Researcher: The target is a bacterial PIN-domain protein, annotated as a predicted nucleic acid-binding protein.

Target sequence: MIRVVVDSTPLIALSFIGRLDLLKALFDEVLVPASVYQEVVAQGRGRPGEEEVRQADWLVVRKPEQSLPLPPALLGLDRGEVDVILLAQEVMADWVLIDERLGRKIARALGLQVKGTLGVLLAAYHAGFLSRAEAEEAVDQLANSPIRISSRLAEWFKGQLSP

Starting minibinder: GLSPEERREAIRAEAKRILRRFLNQPEFTEELAVYQRTRDEEGFREAVGQLFQFLKSYERGIYEDLVRIAAAALRELGLEEEARAVQAQQ

The predicted pose of the binder on its target:
Amino acid sequence: MIRVVVDSTPLIALSFIGRLDLLKALFDEVLVPASVYQEVVAQGRGRPGEEEVRQADWLVVRKPEQSLPLPPALLGLDRGEVDVILLAQEVMADWVLIDERLGRKIARALGLQVKGTLGVLLAAYHAGFLSRAEAEEAVDQLANSPIRISSRLAEWFKGQLSP
Amino acid sequence: GLSPEERREAIRAEAKRILRRFLNQPEFTEELAVYQRTRDEEGFREAVGQLFQFLKSYERGIYEDLVRIAAAALRELGLEEEARAVQAQQ
Repeated sequence: MIRVVVDSTPLIALSFIGRLDLLKALFDEVLVPASVYQEVVAQGRGRPGEEEVRQADWLVVRKPEQSLPLPPALLGLDRGEVDVILLAQEVMADWVLIDERLGRKIARALGLQVKGTLGVLLAAYHAGFLSRAEAEEAVDQLANSPIRISSRLAEWFKGQLSP
Repeated sequence: GLSPEERREAIRAEAKRILRRFLNQPEFTEELAVYQRTRDEEGFREAVGQLFQFLKSYERGIYEDLVRIAAAALRELGLEEEARAVQAQQ
């Protein structure tokens, strides 16, 4: 059983390109902290990608156990990232999905395995859930979206699609 | 349980362990090497800033130990400019 805990940005990004289903294809259980879900669904009503997340009844929404005081290593992260890390530790998740750079580095330093949105797309491509053309289109859509993937990162991703 | 000093020492030990992992992850070291090679001063400042944001979440005595460790580790990786930048914040 492969478990993942997902932050708001990867959820919104995958939903925006219409491929939130890739999470269900790649992972056996997809957990979302309650704070992250509320941020995307309740606070993001009317924004691109919100509706697909709202309709994804296979997402496991869960509140991490509150631990006070918070470990100092987490104090510089936003609430969603804190809850992703806490929930991932609690359930011994195999992966966390975080796109924010400091959050990724902190999660890794705590011993968690980290993917970002592009990591999910790359895994989907290698698993055969995306053709090369579909993977290239997905990254182009993200580059032209409010998510704003840099052209350098998009070109790096396309380079990973080569045989 | 633990006395206040025992809890502080546990936090210090954990902080050092986390810092060493932070500094040794390829995303961090490769990022700095690219910024150095391309003379990207803004990217360099951002990467050092992320390290600094982590360090300053700790109380002063622990923070000072972490700065010393960070500077030493950066020098071991051949990242002398980054080590000086971290120590300059002391």

Modeller: All the structures and binding effects here are predicted by computation, and none is measured.

Researcher: The first round is F22→Y. In the binder's first helix, F22 rests against target L102, K105 and I106. Is that replacement predicted to help binding, hinder it, or neither?

Modeller: It hinders it greatly, and no reliable bound arrangement emerges. The added hydroxyl probably sits poorly in this largely nonpolar patch. The starting design remains the parent, the best so far on which each round builds.

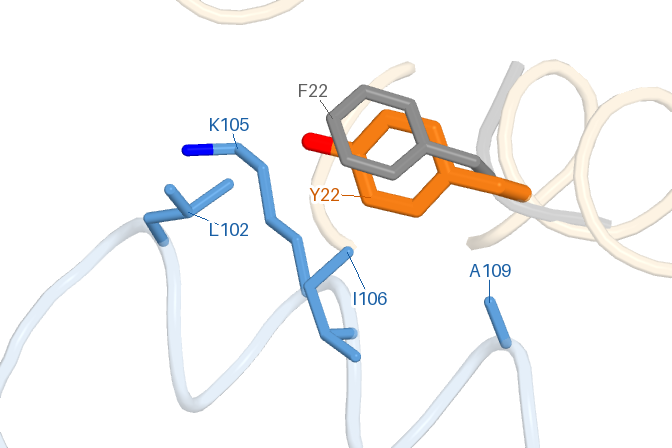
F22→Y is overlaid on the parent's pose near target L102, K105, I106 and A109, with the old side chain gray, the new one orange and target residues blue. Here and below, any dashes link polar atoms that lie close in one sampled model; the description keeps to bonds found in a majority of the models.

Researcher: Take R21→G/V34→E/Q53→T. Binder R21 lies against target A109 and hydrogen-bonds to its backbone, V34 grazes target R152, and Q53 meets target L102. Would this variant bind less well than the parent?

Modeller: Yes, far less well by prediction, with no dependable placement. Glycine may cost the A109 contacts and loosen the first helix, but the three replacements can't be judged separately.

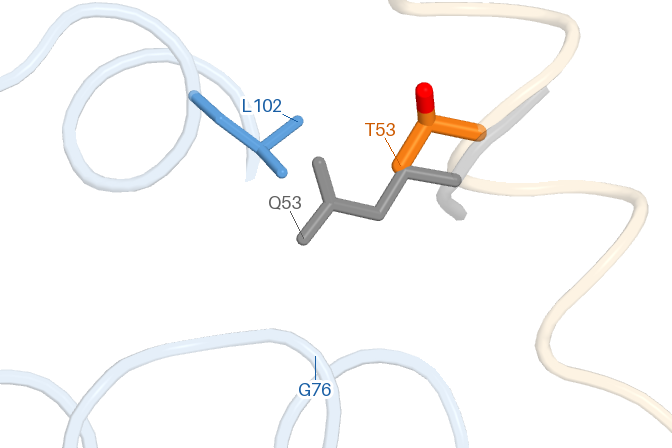
Q53→T is shown with target G76 and L102.

Researcher: Binder Y58, in a loop, leans on target P72. How would you categorise Y58→E for affinity?

Modeller: Strongly affinity-reducing, as computed. The complex is too uncertain to give contacts, but tyrosine plausibly suits the proline's surface in a way that charged, flexible glutamate doesn't.

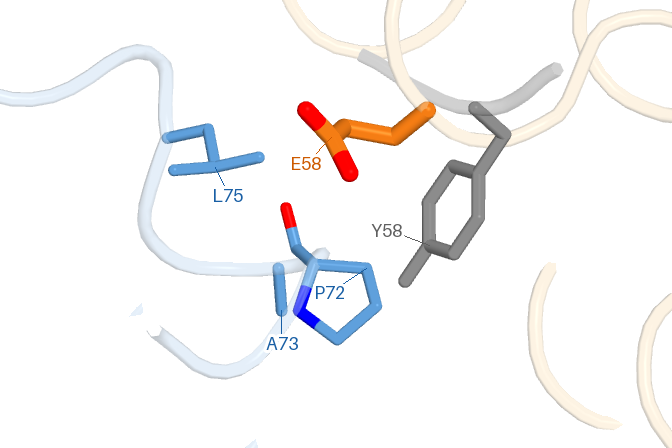
Y58→E is shown with target P72, A73 and L75.

Researcher: What is your verdict on Q53→F, in the binder's third helix, where glutamine touches target L102?

Modeller: A major predicted hindrance, leaving no convincing bound structure. Phenylalanine often pairs well with leucine, so I suspect there is too little room for its ring.

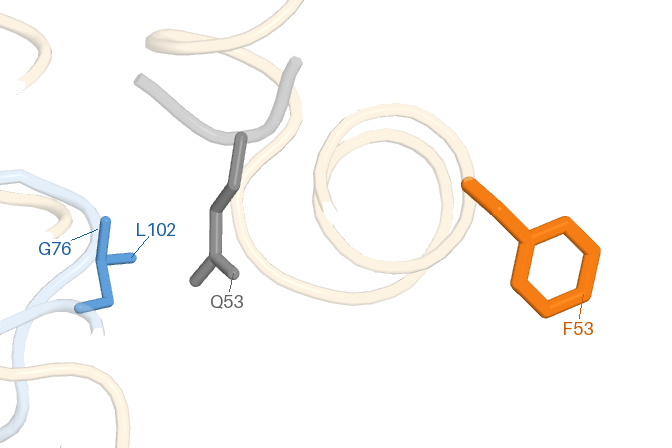
Q53→F is overlaid on the parent's pose beside target G76 and L102.

Researcher: The binder's loop residue Q25 touches target K105 and R108, and hydrogen-bonds to the K105 backbone. Would Q25→Y weaken binding?

Modeller: Yes, predicted binding falls sharply, and the binder's placement becomes uncertain. A bulky, neutral ring may be a poor match for this positively charged edge.

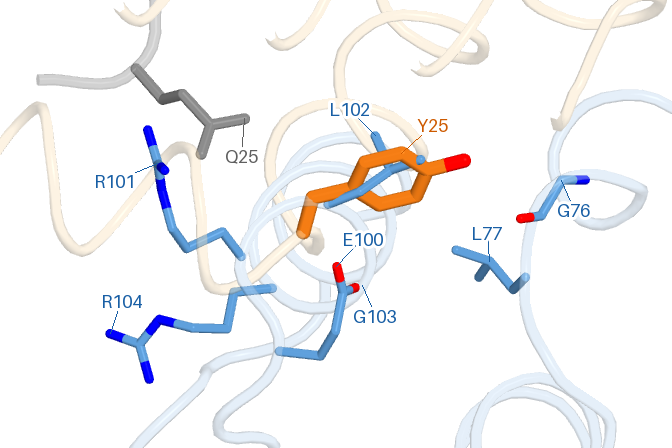
Q25→Y is overlaid on the parent's pose, with target G76, L77 and E100 through R104 drawn.

Researcher: Categorise I18→W/F22→Y/E27→Y. Binder I18 contacts target L110, F22 sits on target L102, K105 and I106, and E27 forms salt bridges with target R104 and R108.

Modeller: Heavily affinity-reducing in the prediction, without a trustworthy complex. F22→Y does comparable harm alone. Tryptophan might also crowd L110, and tyrosine at 27 gives up a negative charge, but neither effect is isolated.

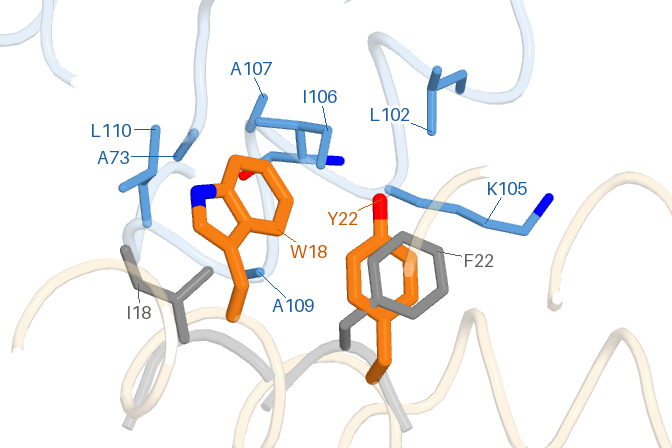
F22→Y and I18→W are overlaid on the parent's pose near target L102, K105, I106 and L110.

Researcher: I11, in the binder's first helix, only brushes target P72. Does I11→R help, hinder, or neither?

Modeller: It is expected to hinder binding badly, and no clear docking emerges. So faint a contact doesn't explain that. Perhaps isoleucine supports the binder's own fold, where a charge would be disruptive.

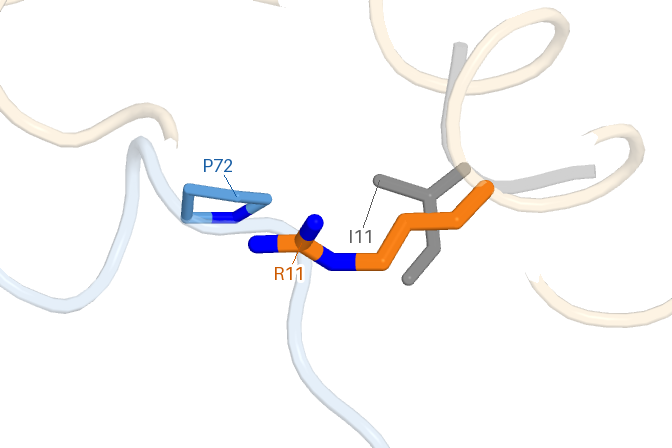
I11→R is shown with target P72.

Researcher: F54, in the binder's third helix, nestles against target A73 and I106. Would F54→L bind less well than the parent?

Modeller: Yes, much less well as modelled, with no settled position on the target. Leucine is still hydrophobic, which suggests that the size and shape of phenylalanine matter too.

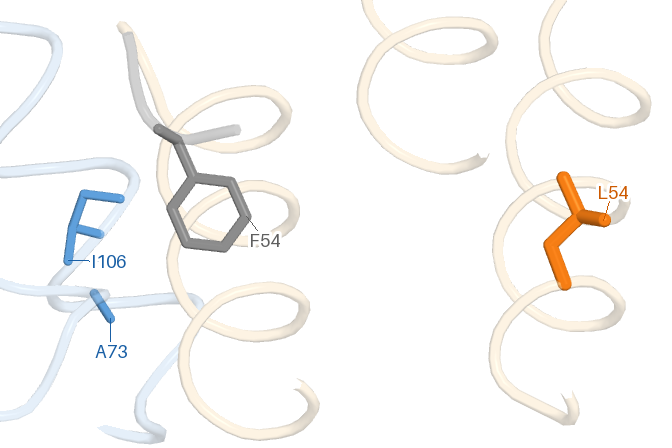
F54→L is overlaid on the parent's pose beside target A73 and I106.

Researcher: How would you class V34→E/Q53→T/S57→G? Binder V34 just reaches target R152, Q53 touches target L102, and S57 hydrogen-bonds to the backbone of target P72.

Modeller: Strongly affinity-enhancing by prediction, so all three carry forward in a new parent. E34 forms a salt bridge with R152, T53 fits against target G76 and L102, and G57 skims target P72 and L75. Binder I18 also gains contact with target A109, and binder Y58 with target A73.

Smaller residues at 53 and 57 may let the third helix settle closer, outweighing the lost hydrogen bond. V34→E and Q53→T also appear in the poorly ranked second round, so keeping R21, introducing G57, or both apparently make the difference. No single replacement can take the credit.

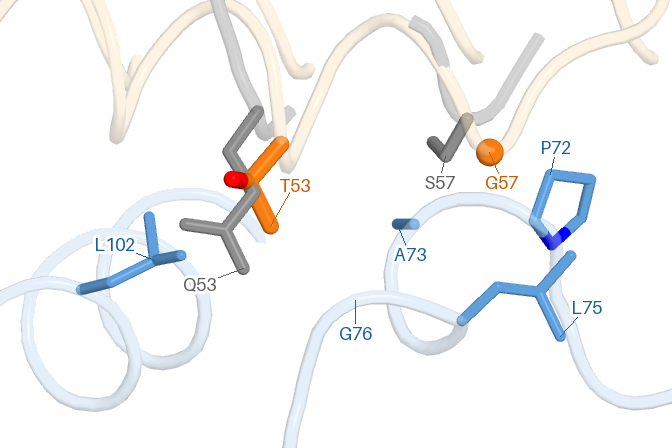
Q53→T and S57→G are shown with target P72, A73, L75, G76 and L102.

Researcher: Along the binder's second helix, E27 forms salt bridges with target R104 and R108, E31 with target K105, and E34 with target R152. What is your verdict on E27→K/E31→D/E34→K?

Modeller: A severe hindrance to computed binding, with no credible complex. Two acids become lysines facing arginines, so repulsion is the likely cause. The effect of shortening E31 can't be separated out.

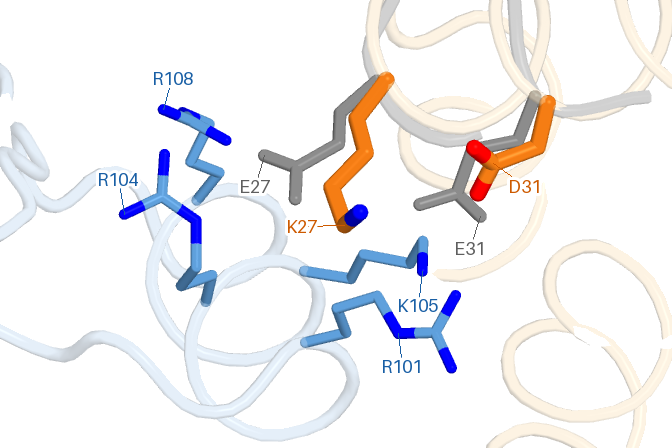
E27→K and E31→D are overlaid on the parent's pose near target R101, R104, K105 and R108.

Researcher: Binder Q25 still hydrogen-bonds to the backbone of target K105 and touches both K105 and R108. Would Q25→D bind less well?

Modeller: No, it is predicted to bind better, and it becomes the parent. D25 stays against K105 and forms a salt bridge with R108. The backbone hydrogen bond goes, as do binder I18's contact with target A109 and binder Y35's hydrogen bond to target R101. A compact acid beside this basic patch seems to repay those losses.

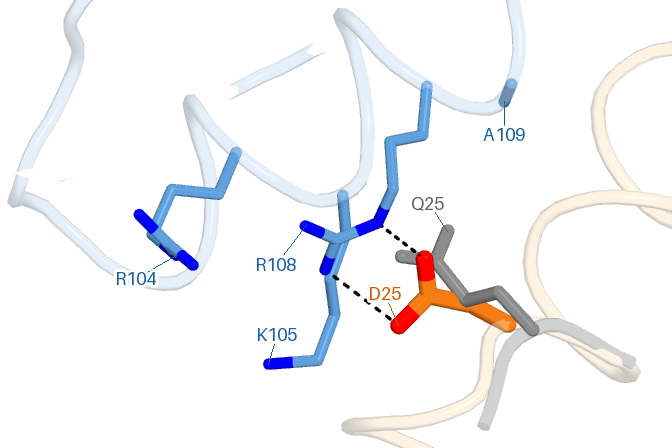
Q25→D is shown with target R104, K105, R108 and A109.

Researcher: Categorise E27→D. Binder E27 pairs with the charges of target R104 and R108, and also lies along R108.

Modeller: About affinity-neutral in the prediction, so the parent keeps E27. D27 holds both salt bridges but loses the packing against R108. Charge appears to matter more here than length.

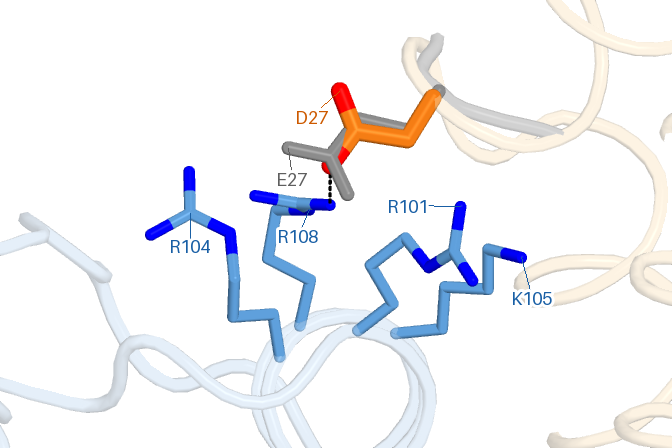
E27→D is shown with target R101, R104, K105 and R108.

Researcher: Is F54→Y a help, a hindrance, or neither, where the binder's ring meets target A73 and I106?

Modeller: A predicted hindrance, so F54 stays. Y54 touches the same residues, while binder E27 gains a salt bridge to target K105 and binder D25 loses its contact with that lysine. The hydroxyl may be costly on a nonpolar surface. Together with the leucine result, this points to a preference for a plain aromatic ring.

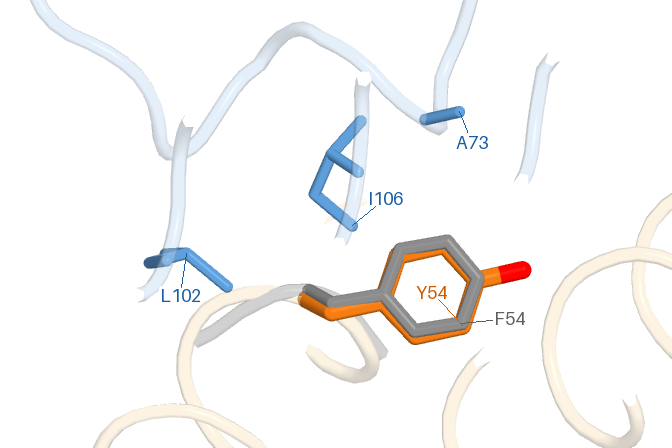
F54→Y is shown with target A73, L102 and I106.

Researcher: Binder T53 rests on target G76 and L102, G57 lightly touches target P72 and L75, and Q89 has no consistent target contact. Would T53→V/G57→A/Q89→R bind less well than the parent?

Modeller: Yes, far less well as computed, and its bound position is unresolved. An extra methyl at 57 might obstruct a close approach, or threonine's hydroxyl might matter at 53. The round can't distinguish these or clear Q89→R.

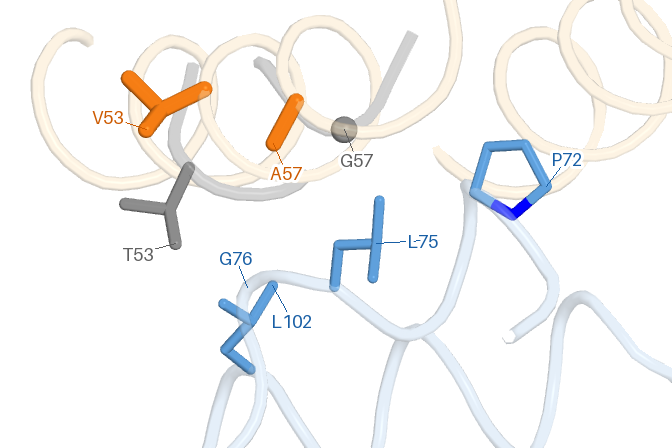
T53→V and G57→A are overlaid on the parent's pose near target P72, L75, G76 and L102.

Researcher: Binder Y58 now lies against target P72 and A73. Which category fits Y58→F?

Modeller: Strongly affinity-reducing by prediction, so the parent stands. F58 keeps both contacts, and binder Y35 regains its hydrogen bond to target R101, so the contacts don't explain the drop. With glutamate also disfavoured, tyrosine's hydroxyl may have a role that they don't reveal.

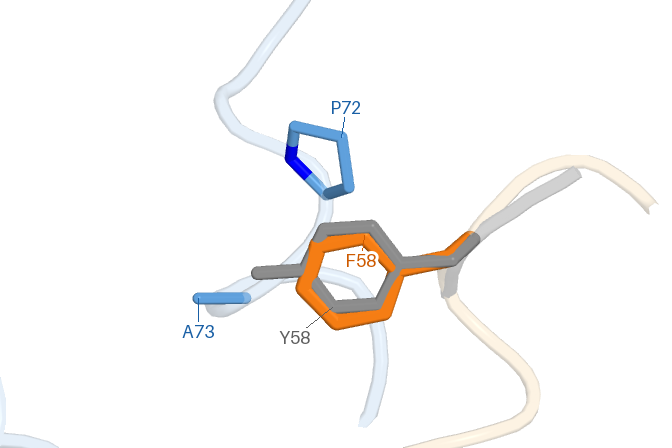
Y58→F is shown with target P72 and A73.

Researcher: Which design comes out best overall?

Modeller: The one carrying Q25→D/V34→E/Q53→T/S57→G. It is predicted to bind far better than the start, with a confidently modelled interface.

Its sequence: GLSPEERREAIRAEAKRILRRFLNDPEFTEELAEYQRTRDEEGFREAVGQLFTFLKGYERGIYEDLVRIAAAALRELGLEEEARAVQAQQ

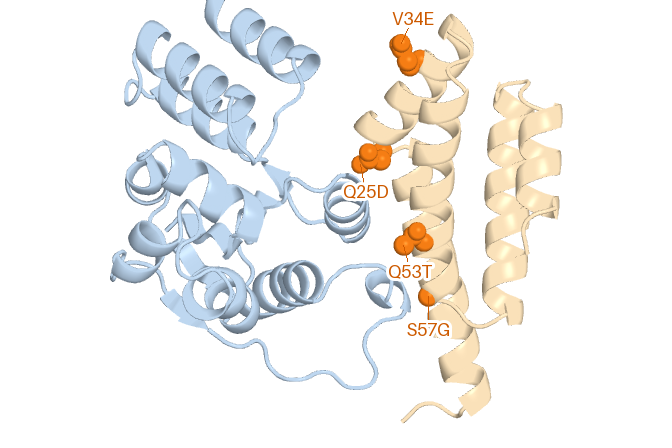
The whole final complex shows the target in pale blue and the binder in pale orange, with side chains that differ from the start as orange spheres.

Researcher: What does this target want from a binder?

Modeller: The predictions favour a closely fitted nonpolar centre. That means binder F22 against target L102, K105 and I106, binder F54 against target A73 and I106, and binder Y58 over target P72 and A73. Beside them, binder I18 and R21 cover target L110 and A109, and binder F28 and Q50 meet target K105. Compact T53 and G57 are favoured as part of a combination with E34.

They also favour acids facing the target's basic helix: binder D25 at target R108, glutamate or aspartate at 27 for R104 and R108, E31 for K105, and E46 for R101. Binder E34's bridge to target R152 is less certain, since it isn't among the final design's contacts.

The predictions argue against positive charges along that acidic face, bulky rings at binder positions 25 and 53, added hydroxyls at 22 and 54, leucine at 54, arginine at 11, and giving up tyrosine at 58.